Shaping a minibinder against a bacterial acylphosphatase

The target is an acylphosphatase from Bacteroidota, a small enzyme of a family that hydrolyzes acyl phosphates. The site in question covers one helix and the loops around it, and the binder is a helical protein of 94 residues.

Target sequence: MVRYLLIITGRVQGVGFRYGAYHQAISMGLNGYVRNLRDGSVEIEIEGEETSVERFILWVKTGPPHARVVSTVIEKLSPKYQDGFIIK

Starting binder: MKKLEKLEKIIREALEEAVEQALKEYGISKDDKEIKKIAKKIANKIFDKYKDKVIKEYKKIAEEEISEDQLFDLVMYLTKKAIDKEIEKELKKQ

Computed backbone of the complex, before any changes:
């Protein structure tokens, strides 16, 4: 069980990023949330099995087809044992 | 029935906005009035093809209240490629 905070910058709001992240997280059995931040970035908390979380992070570095990801800042957090993945 | 009609209206409005933004990204030198007219034309084509899919996917994540922000993000995720294709077709007629 691993948990990460991700901050994604670039052309990442208004391009389907949040729904894309939701879809990926659900398909991989991961928990957490995604939201838009005021500065134009996207914030994700992701928690689950280590291999699945690693695959999720790999997807985040590209995003949906029309996103342009400039950076992904990753911070490891202590597990929280969240249930479900939501769009805020 | 009123909830479905409200959802369809918001989807149509989101599509119009999405197409308008995409047209501006293509660097079209038309005024705002012409851009909105073209955007409405393309949005109607996309709406006819995709509204049921958008509604189906939105119901998976929506509870009771309609979030216009979340719906716009979903519209972009599902339809952006189709929007770009229709814009390219429209520009070739010019």
């Amino acid at each position: 069980m691993v948990r990460y905070l991700l901050i994604i910058t670039g052309r990442v709001q208004g391009v389907g990023f949040r729904y894309g992240a939701y879809h990926q997280a659900i398909s991989m059995g991961l928990n957490g949330y995604v939201r838009n931040l005021r500065d134009g970035s996207v914030e994700i908390e992701i928690e689950g099995e280590e291999t699945s979380v690693e695959r999720f992070i790999l997807w985040v570095k590209t995003g949906p087809p029309h996103a342009r990801v400039v950076s992904t800042v990753i911070e490891k957090l202590s597990p929280k044992y969240q249930d479900g993945f939501i769009i805020k | 029935m009123k909830k479905l009609e409200k959802l369809e209206k918001i989807i149509r409005e989101a599509l119009e906005e999405a197409v308008e933004q995409a047209l501006k990204e293509y660097g079209i030198s038309k005024d705002d009035k012409e851009i909105k007219k073209i955007a409405k034309k393309i949005a109607n084509k996309i709406f006819d093809k995709y509204k049921d899919k958008v509604i189906k996917e939105y119901k998976k994540i929506a509870e009771e209240e309609i979030s216009e922000d979340q719906l716009f993000d979903l519209v972009m995720y599902l339809t952006k490629k189709a929007i770009d294709k229709e814009i390219e077709k429209e520009l070739k007629k010019q």

At the outset, the binder's third helix makes most of the contacts, lying across the target's G14 to G20 stretch and the loop that holds P64, P65 and H66. The binder's first helix reaches target R11, and its second meets target Y19 and Y22.

Every structure and every shift in binding here is computed, not measured. Each mutant is made from the best design so far, called the parent, and is compared with it. Changes always refer to binder residues.

1. Q21->L/A22->M/E63->P alters two positions in the first helix and one in a loop, none in steady contact with the target. Introduced into the binder, these changes give about the same predicted affinity, so the parent stays. The new side chains find no lasting partners either, and binder N-terminal helix gains aside, the only listed difference is at the third helix, where binder D84 loses its hydrogen bond to target H66.

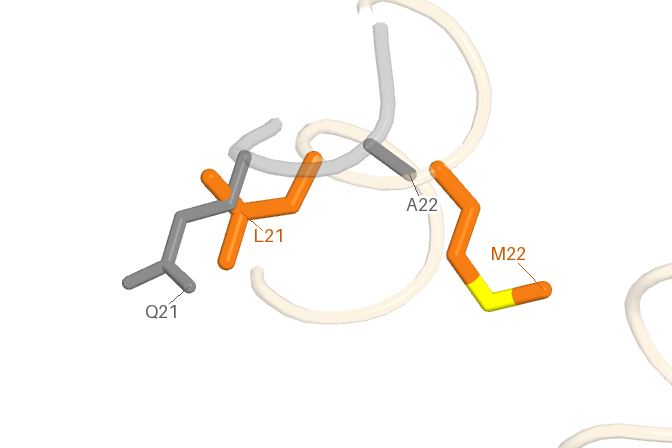
Q21->L/A22->M, with old side chains in gray and new ones in orange; target residues, blue in these close-ups, are too distant to appear here. The close-ups each come from a single predicted structure, whose polar contacts are dashed; the description keeps to bonds found in a majority of the models.

2. K3->L/K80->A/D84->N replaces K3, which is away from the interface, and two neighbors of target H66: K80 rests against it and D84 hydrogen-bonds to it. When the changes enter the parent, predicted binding improves, and this mutant becomes the parent. A80 touches target P65 as well as H66, N84 keeps the hydrogen bond while settling against the histidine, and binder M76 reaches H66 too. Trimming a long lysine may let the helix sit closer to this loop, though no change is tested alone.

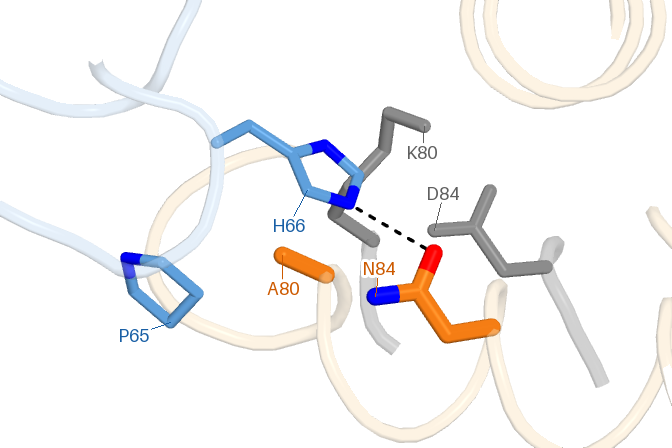
K80->A/D84->N beside target P65 and H66.

3. In D69->R/Y77->F/K81->I, the old D69 forms a salt bridge and a backbone hydrogen bond with target R18, Y77 covers target G16, Y19, G20 and H23, and K81 touches target P65. Carrying these changes, the binder is predicted to be severely impaired, and the parent is kept. No reliable bound arrangement emerges. Turning an acid into an arginine opposite target R18 is a plausible cause, since it swaps attraction for repulsion, but the other changes may contribute.

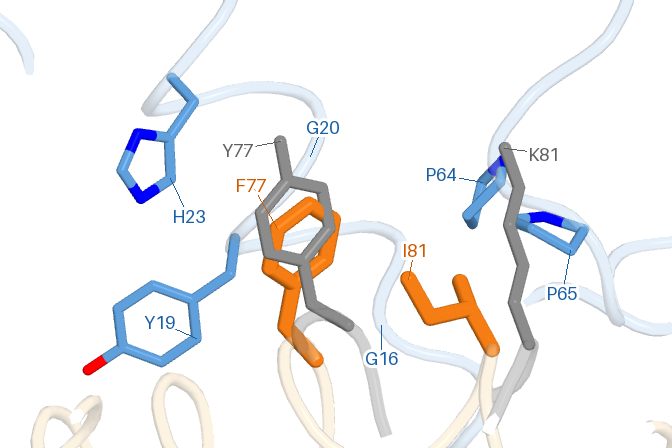
Y77->F/K81->I with target G16, Y19, G20, H23, P64 and P65.

4. E25->L/F72->L/D73->P/Y77->R replaces four interface residues. E25 pairs with target R11, F72 touches target G14, D73 hydrogen-bonds to the backbone of target G16, R18 and Y19, and Y77 lies over the start of the target helix. Evaluated together, the changes badly hurt modelled binding and are dropped. The binder cannot be placed with confidence, so any explanation is an inference. Proline removes the aspartate's hydrogen bonds and tends to break helices, and the salt bridge at position 25 is no longer possible either.

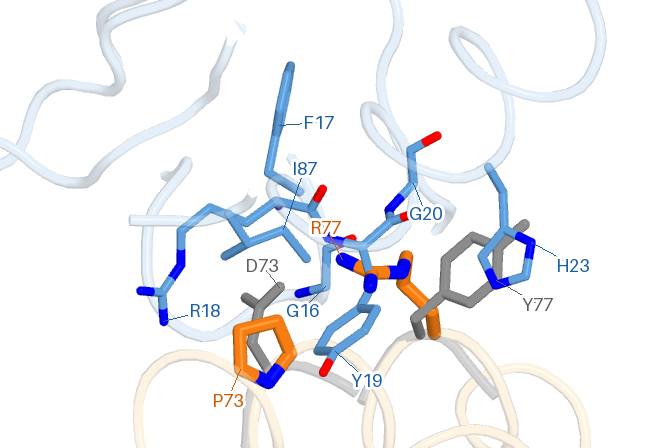
D73->P/Y77->R with target G16 through G20, H23 and I87.

5. L74->G/Y77->M/K81->R changes L74, which leans on target Y19, along with Y77 on the target helix and K81 beside target P65. In simulations of the complex, this mutant binds far less favorably than the parent and is discarded. Its position on the target is uncertain. Glycine may loosen the binder's helix, and methionine lacks the flat ring that can lie closely over target G16 and G20.

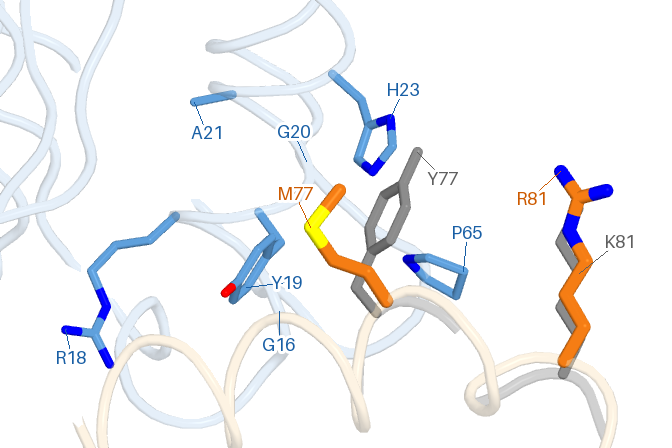
Y77->M/K81->R with target residues including G16, Y19, G20, H23 and P65.

6. F72->Q/Y77->F/A80->L alters the ring on target G14, the tyrosine on the target helix and the alanine against target P65 and H66. Predicted binding afterward is worse than that of the parent, which stays. Q72 makes no steady contact, although binder M76 shifts from target H66 to G14. F77 keeps target G16, Y19 and G20 but loses H23, while L80 keeps only H66. Several small losses of fit may be adding up.

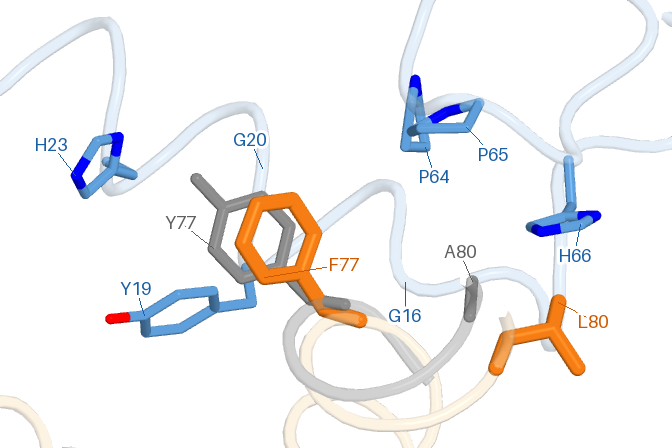
Y77->F/A80->L with target G16, Y19, G20, H23 and P64 through H66.

7. K6->L/E17->K/E25->D/L74->A changes two residues away from the target and shortens two that meet it, E25 at target R11 and L74 at target Y19. Introduced into the binder, the set gives improved predicted affinity and is carried forward. D25 and A74 keep the same partners. Binder D73 adds a salt bridge to target R18, and binder Y77 gains a hydrogen bond to target Q24 and contact with P64. A smaller residue at 74 may let its neighbors settle in, but it cannot be credited alone.

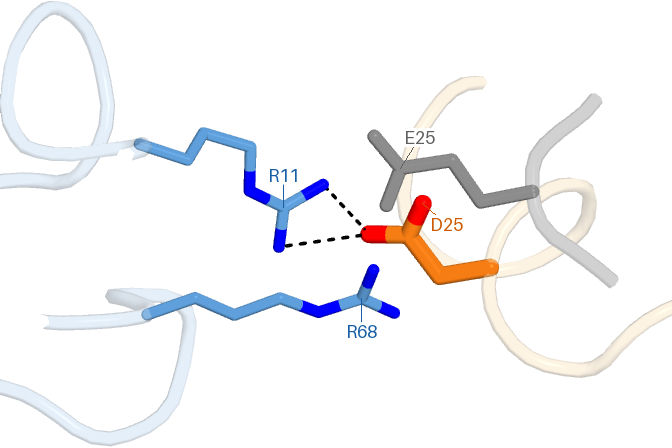
E25->D with target R11 and R68.

8. L3->K/D25->E/I38->V undoes two earlier changes and trims a residue in the second helix. Of the three, only D25 engages the target, at R11. When these changes enter the parent, computed binding is essentially unchanged, and they are not kept. E25 makes the same salt bridge, suggesting that either acid serves here and that neither K3->L nor E25->D drove the earlier gains.

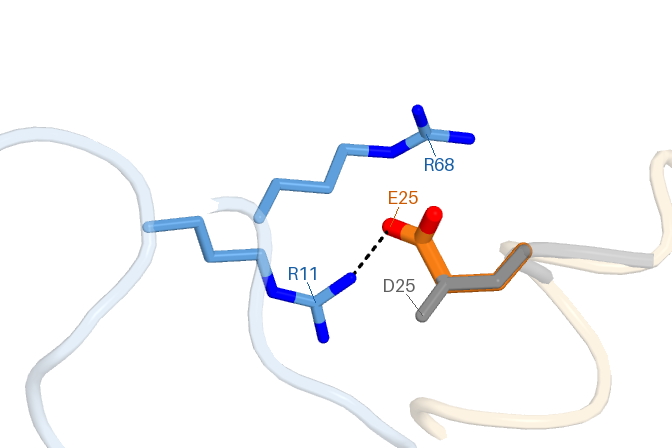
D25->E with target R11 and R68.

9. A18->I/Q21->L/E63->P replaces three residues that have no steady hold on the target. Carrying them, the binder is predicted to bind better, and it becomes the parent. I18 and L21 both meet target H66, L21 also touches target R11, and P63 grazes target Y19. Binder D25 adds a salt bridge to target R68. Meanwhile, binder E57 and Y77 lose hydrogen bonds to target Y19 and Q24, respectively, and binder I61 leaves target Y22. The first helix appears to gain a hydrophobic foothold. Since the other two changes brought no gain in mutant 1, I18 may be the difference, though the parents also differ.

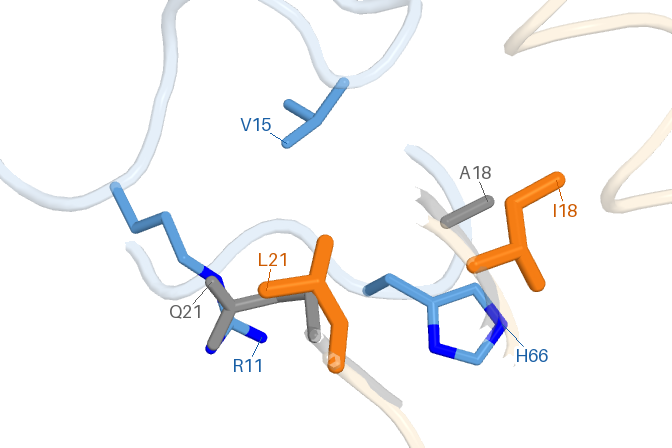
A18->I/Q21->L with target R11, V15 and H66.

10. L21->P/D25->R/A74->L/A80->L replaces L21 at target R11 and H66, D25 at target R11 and R68, and the alanines at target Y19 and P65. On evaluation, the combination greatly hurts predicted binding and is set aside. P21 and R25 lose touch with the target, L74 still meets target Y19, and L80 meets H66 instead of P65. A helix-breaking proline and a positive charge facing two arginines probably dislodge the first helix.

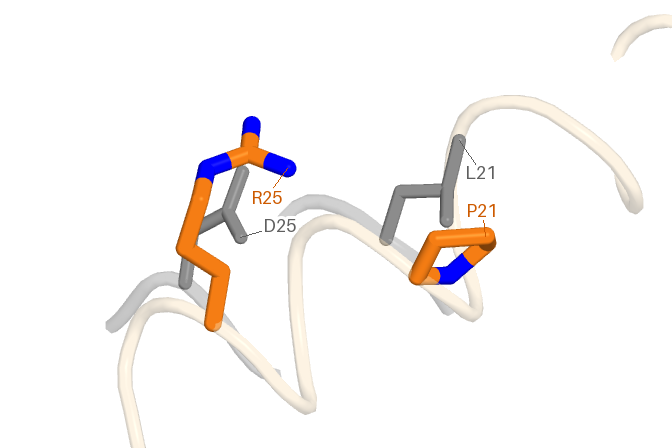
L21->P/D25->R, with no target residue near enough to draw.

11. I61->K changes a single residue in the second helix, one that rests against target Y19. In simulations, the mutant binds far less favorably, and the parent stands. K61 lies against target Y22 instead. Binder I18 loses target H66, L21 loses target R11, and Y77 loses a hydrogen bond to target H23. New contacts from binder M76 and N84 evidently do not compensate. Losses this far from the change suggest that the lysine shifts the whole binder.

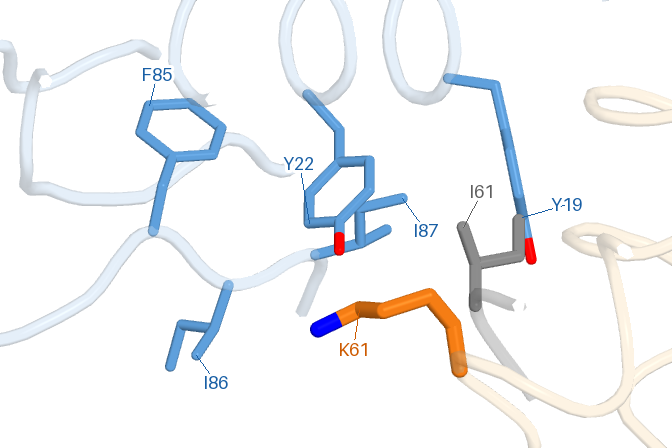
I61->K with target Y19, Y22 and F85 through I87.

12. A22->M lengthens a side chain that only brushes target H66. Computed binding after this change is better than that of the parent, and it is carried forward. M22 sits against H66, and binder N84 regains its hydrogen bond to that histidine. The same change was part of mutant 1, where it reached nothing. It probably pays here because the first helix now lies close enough for a flexible hydrophobic side chain to fill the gap.

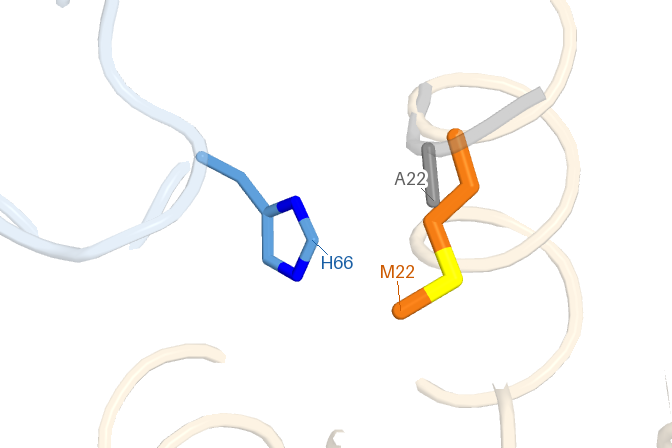
A22->M beside target H66.

13. T79->G removes a third-helix side chain that has no lasting contact with the target. Introduced into the binder, it gives lower predicted affinity and is not kept. G79 makes no contact either, and binder I61 gains a backbone hydrogen bond to target Y19, so the contacts do not explain the loss. Glycine may destabilize the helix that carries most of the interface.

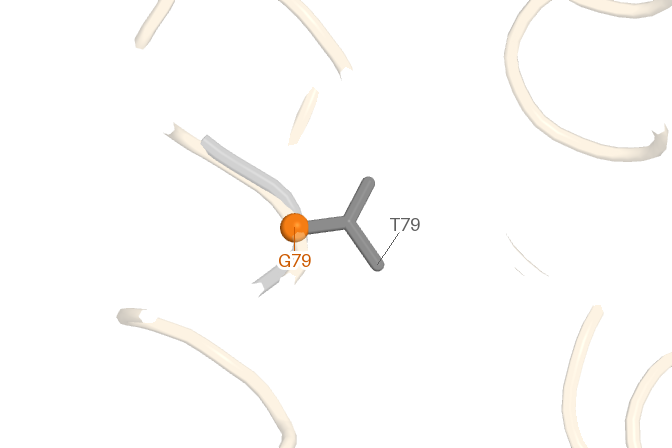
T79->G, with no target residue near enough to draw.

14. I61->K is now made in the parent containing M22, where I61 only grazes target Y19. When it is introduced, modelled binding is sharply weakened, and the parent is retained. K61 again turns to target Y22, and binder I18 and L21 again lose target H66 and R11, respectively. Binder D25 also loses its bridge to target R68, although D73 gains one to target R18 and M76 reaches target G16. The repeat supports the idea that lysine here pulls the first helix out of position.

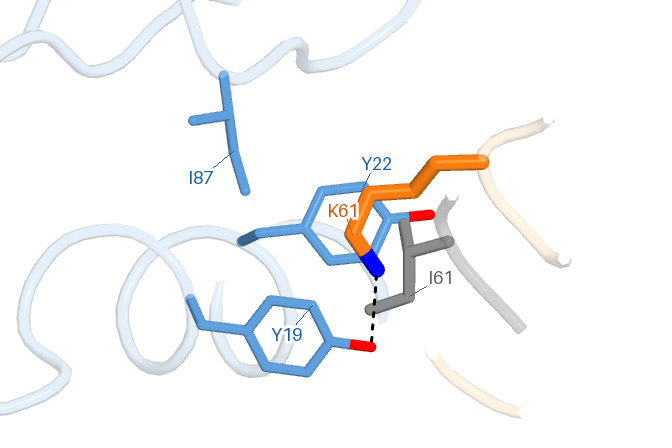
I61->K with target Y19, Y22 and I87.

15. I18->V/D25->T/Y77->L/N84->F replaces two partners of target H66, the acid bridging target R11 and R68, and the tyrosine over target G16, Y19, G20 and P64. Carrying these changes, the binder is expected to bind far worse than the parent, so they are dropped. There is no dependable model of the complex. Giving up a charge, an aromatic ring and a hydrogen-bonding amide together is a likely cause, but their shares cannot be separated.

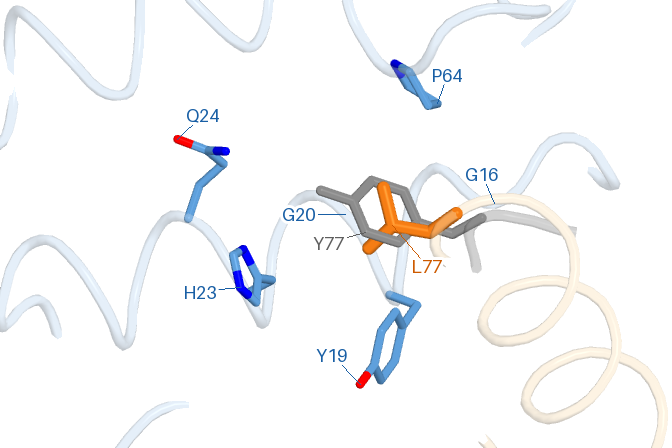
Y77->L with target G16, Y19, G20, H23, Q24 and P64.

16. F72->I/D73->N/A74->G alters three consecutive residues. F72 touches target G14, D73 hydrogen-bonds to the backbone of target G16 through Y19, and A74 touches target Y19. Evaluated as a set, they severely hurt predicted binding and are discarded. The binder has no well-defined placement. Backbone NH groups at the start of a helix suit a negative charge, so neutral asparagine may be a poor stand-in for aspartate. The lost ring and the added glycine could also matter.

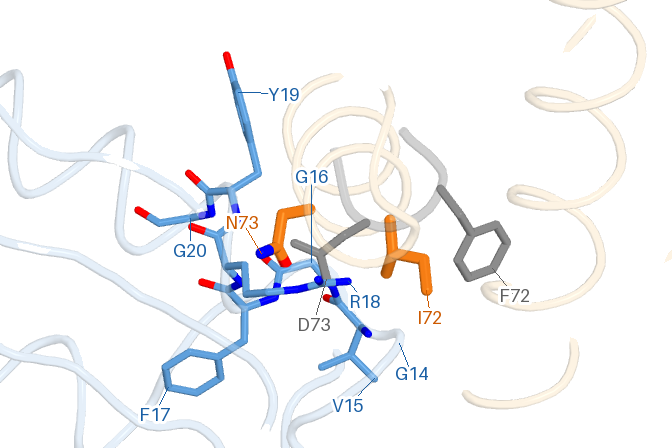
F72->I/D73->N with target G14 through G20.

17. I61->V slightly shortens the residue that skims target Y19. Predicted binding afterward is on par with that of the parent, which is kept. V61 rests against Y19. Set beside the lysine mutants, this suggests that a compact hydrophobic side chain matters more here than its exact length.

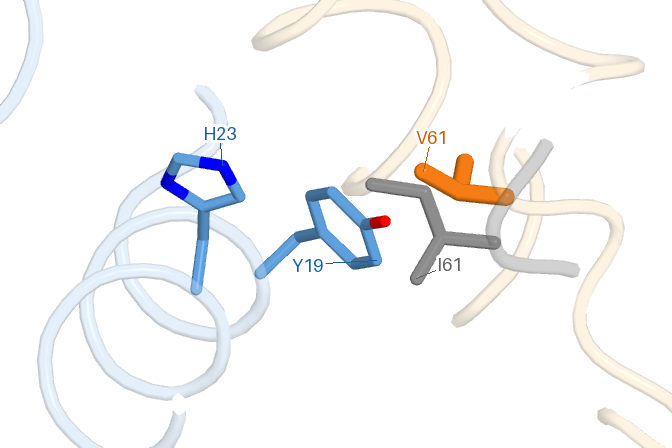
I61->V with target Y19 and H23.

The best design overall is mutant 12, which has a confidently modelled interface and is predicted to bind far better than the starting binder. It carries K3->L/K6->L/E17->K/A18->I/Q21->L/A22->M/E25->D/E63->P/L74->A/K80->A/D84->N.

Final binder: MKLLELLEKIIREALEKIVELMLKDYGISKDDKEIKKIAKKIANKIFDKYKDKVIKEYKKIAPEEISEDQLFDAVMYLTAKAINKEIEKELKKQ

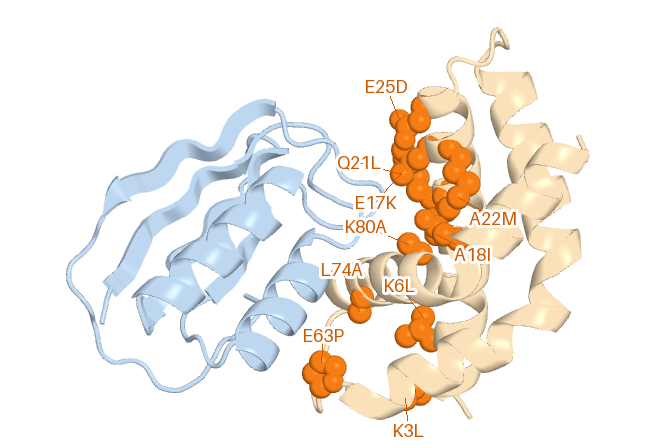
The whole final complex, with the target in pale blue, the binder in pale orange and side chains that differ from the start as orange spheres.

Against this target, the predictions favor a third helix anchored by an aspartate at 73, which holds the backbone of target G16 through Y19, and a tyrosine at 77, which covers target G16, Y19, G20 and P64. Around them, binder D69 pairs with target R18, Q70 hydrogen-bonds to the backbone of target I87, and F72 and M76 cover target G14 and V15. Every mutant that changes 69, 72, 73 or 77 fares worse, though always with other changes present. Alanine suits 74 and 80, and asparagine at 84 supplies a hydrogen bond to target H66.

On the first helix, the predictions favor hydrophobic side chains at 18, 21 and 22, gathered around target H66, and an acid at 25 facing target R11 and R68. Position 61 accepts isoleucine or valine. The clearest things to avoid are lysine at 61 and glycine at 79, each tested alone. The combined mutants also argue against other glycines or prolines within the contacting helices, and against positive charges opposite the target's arginines.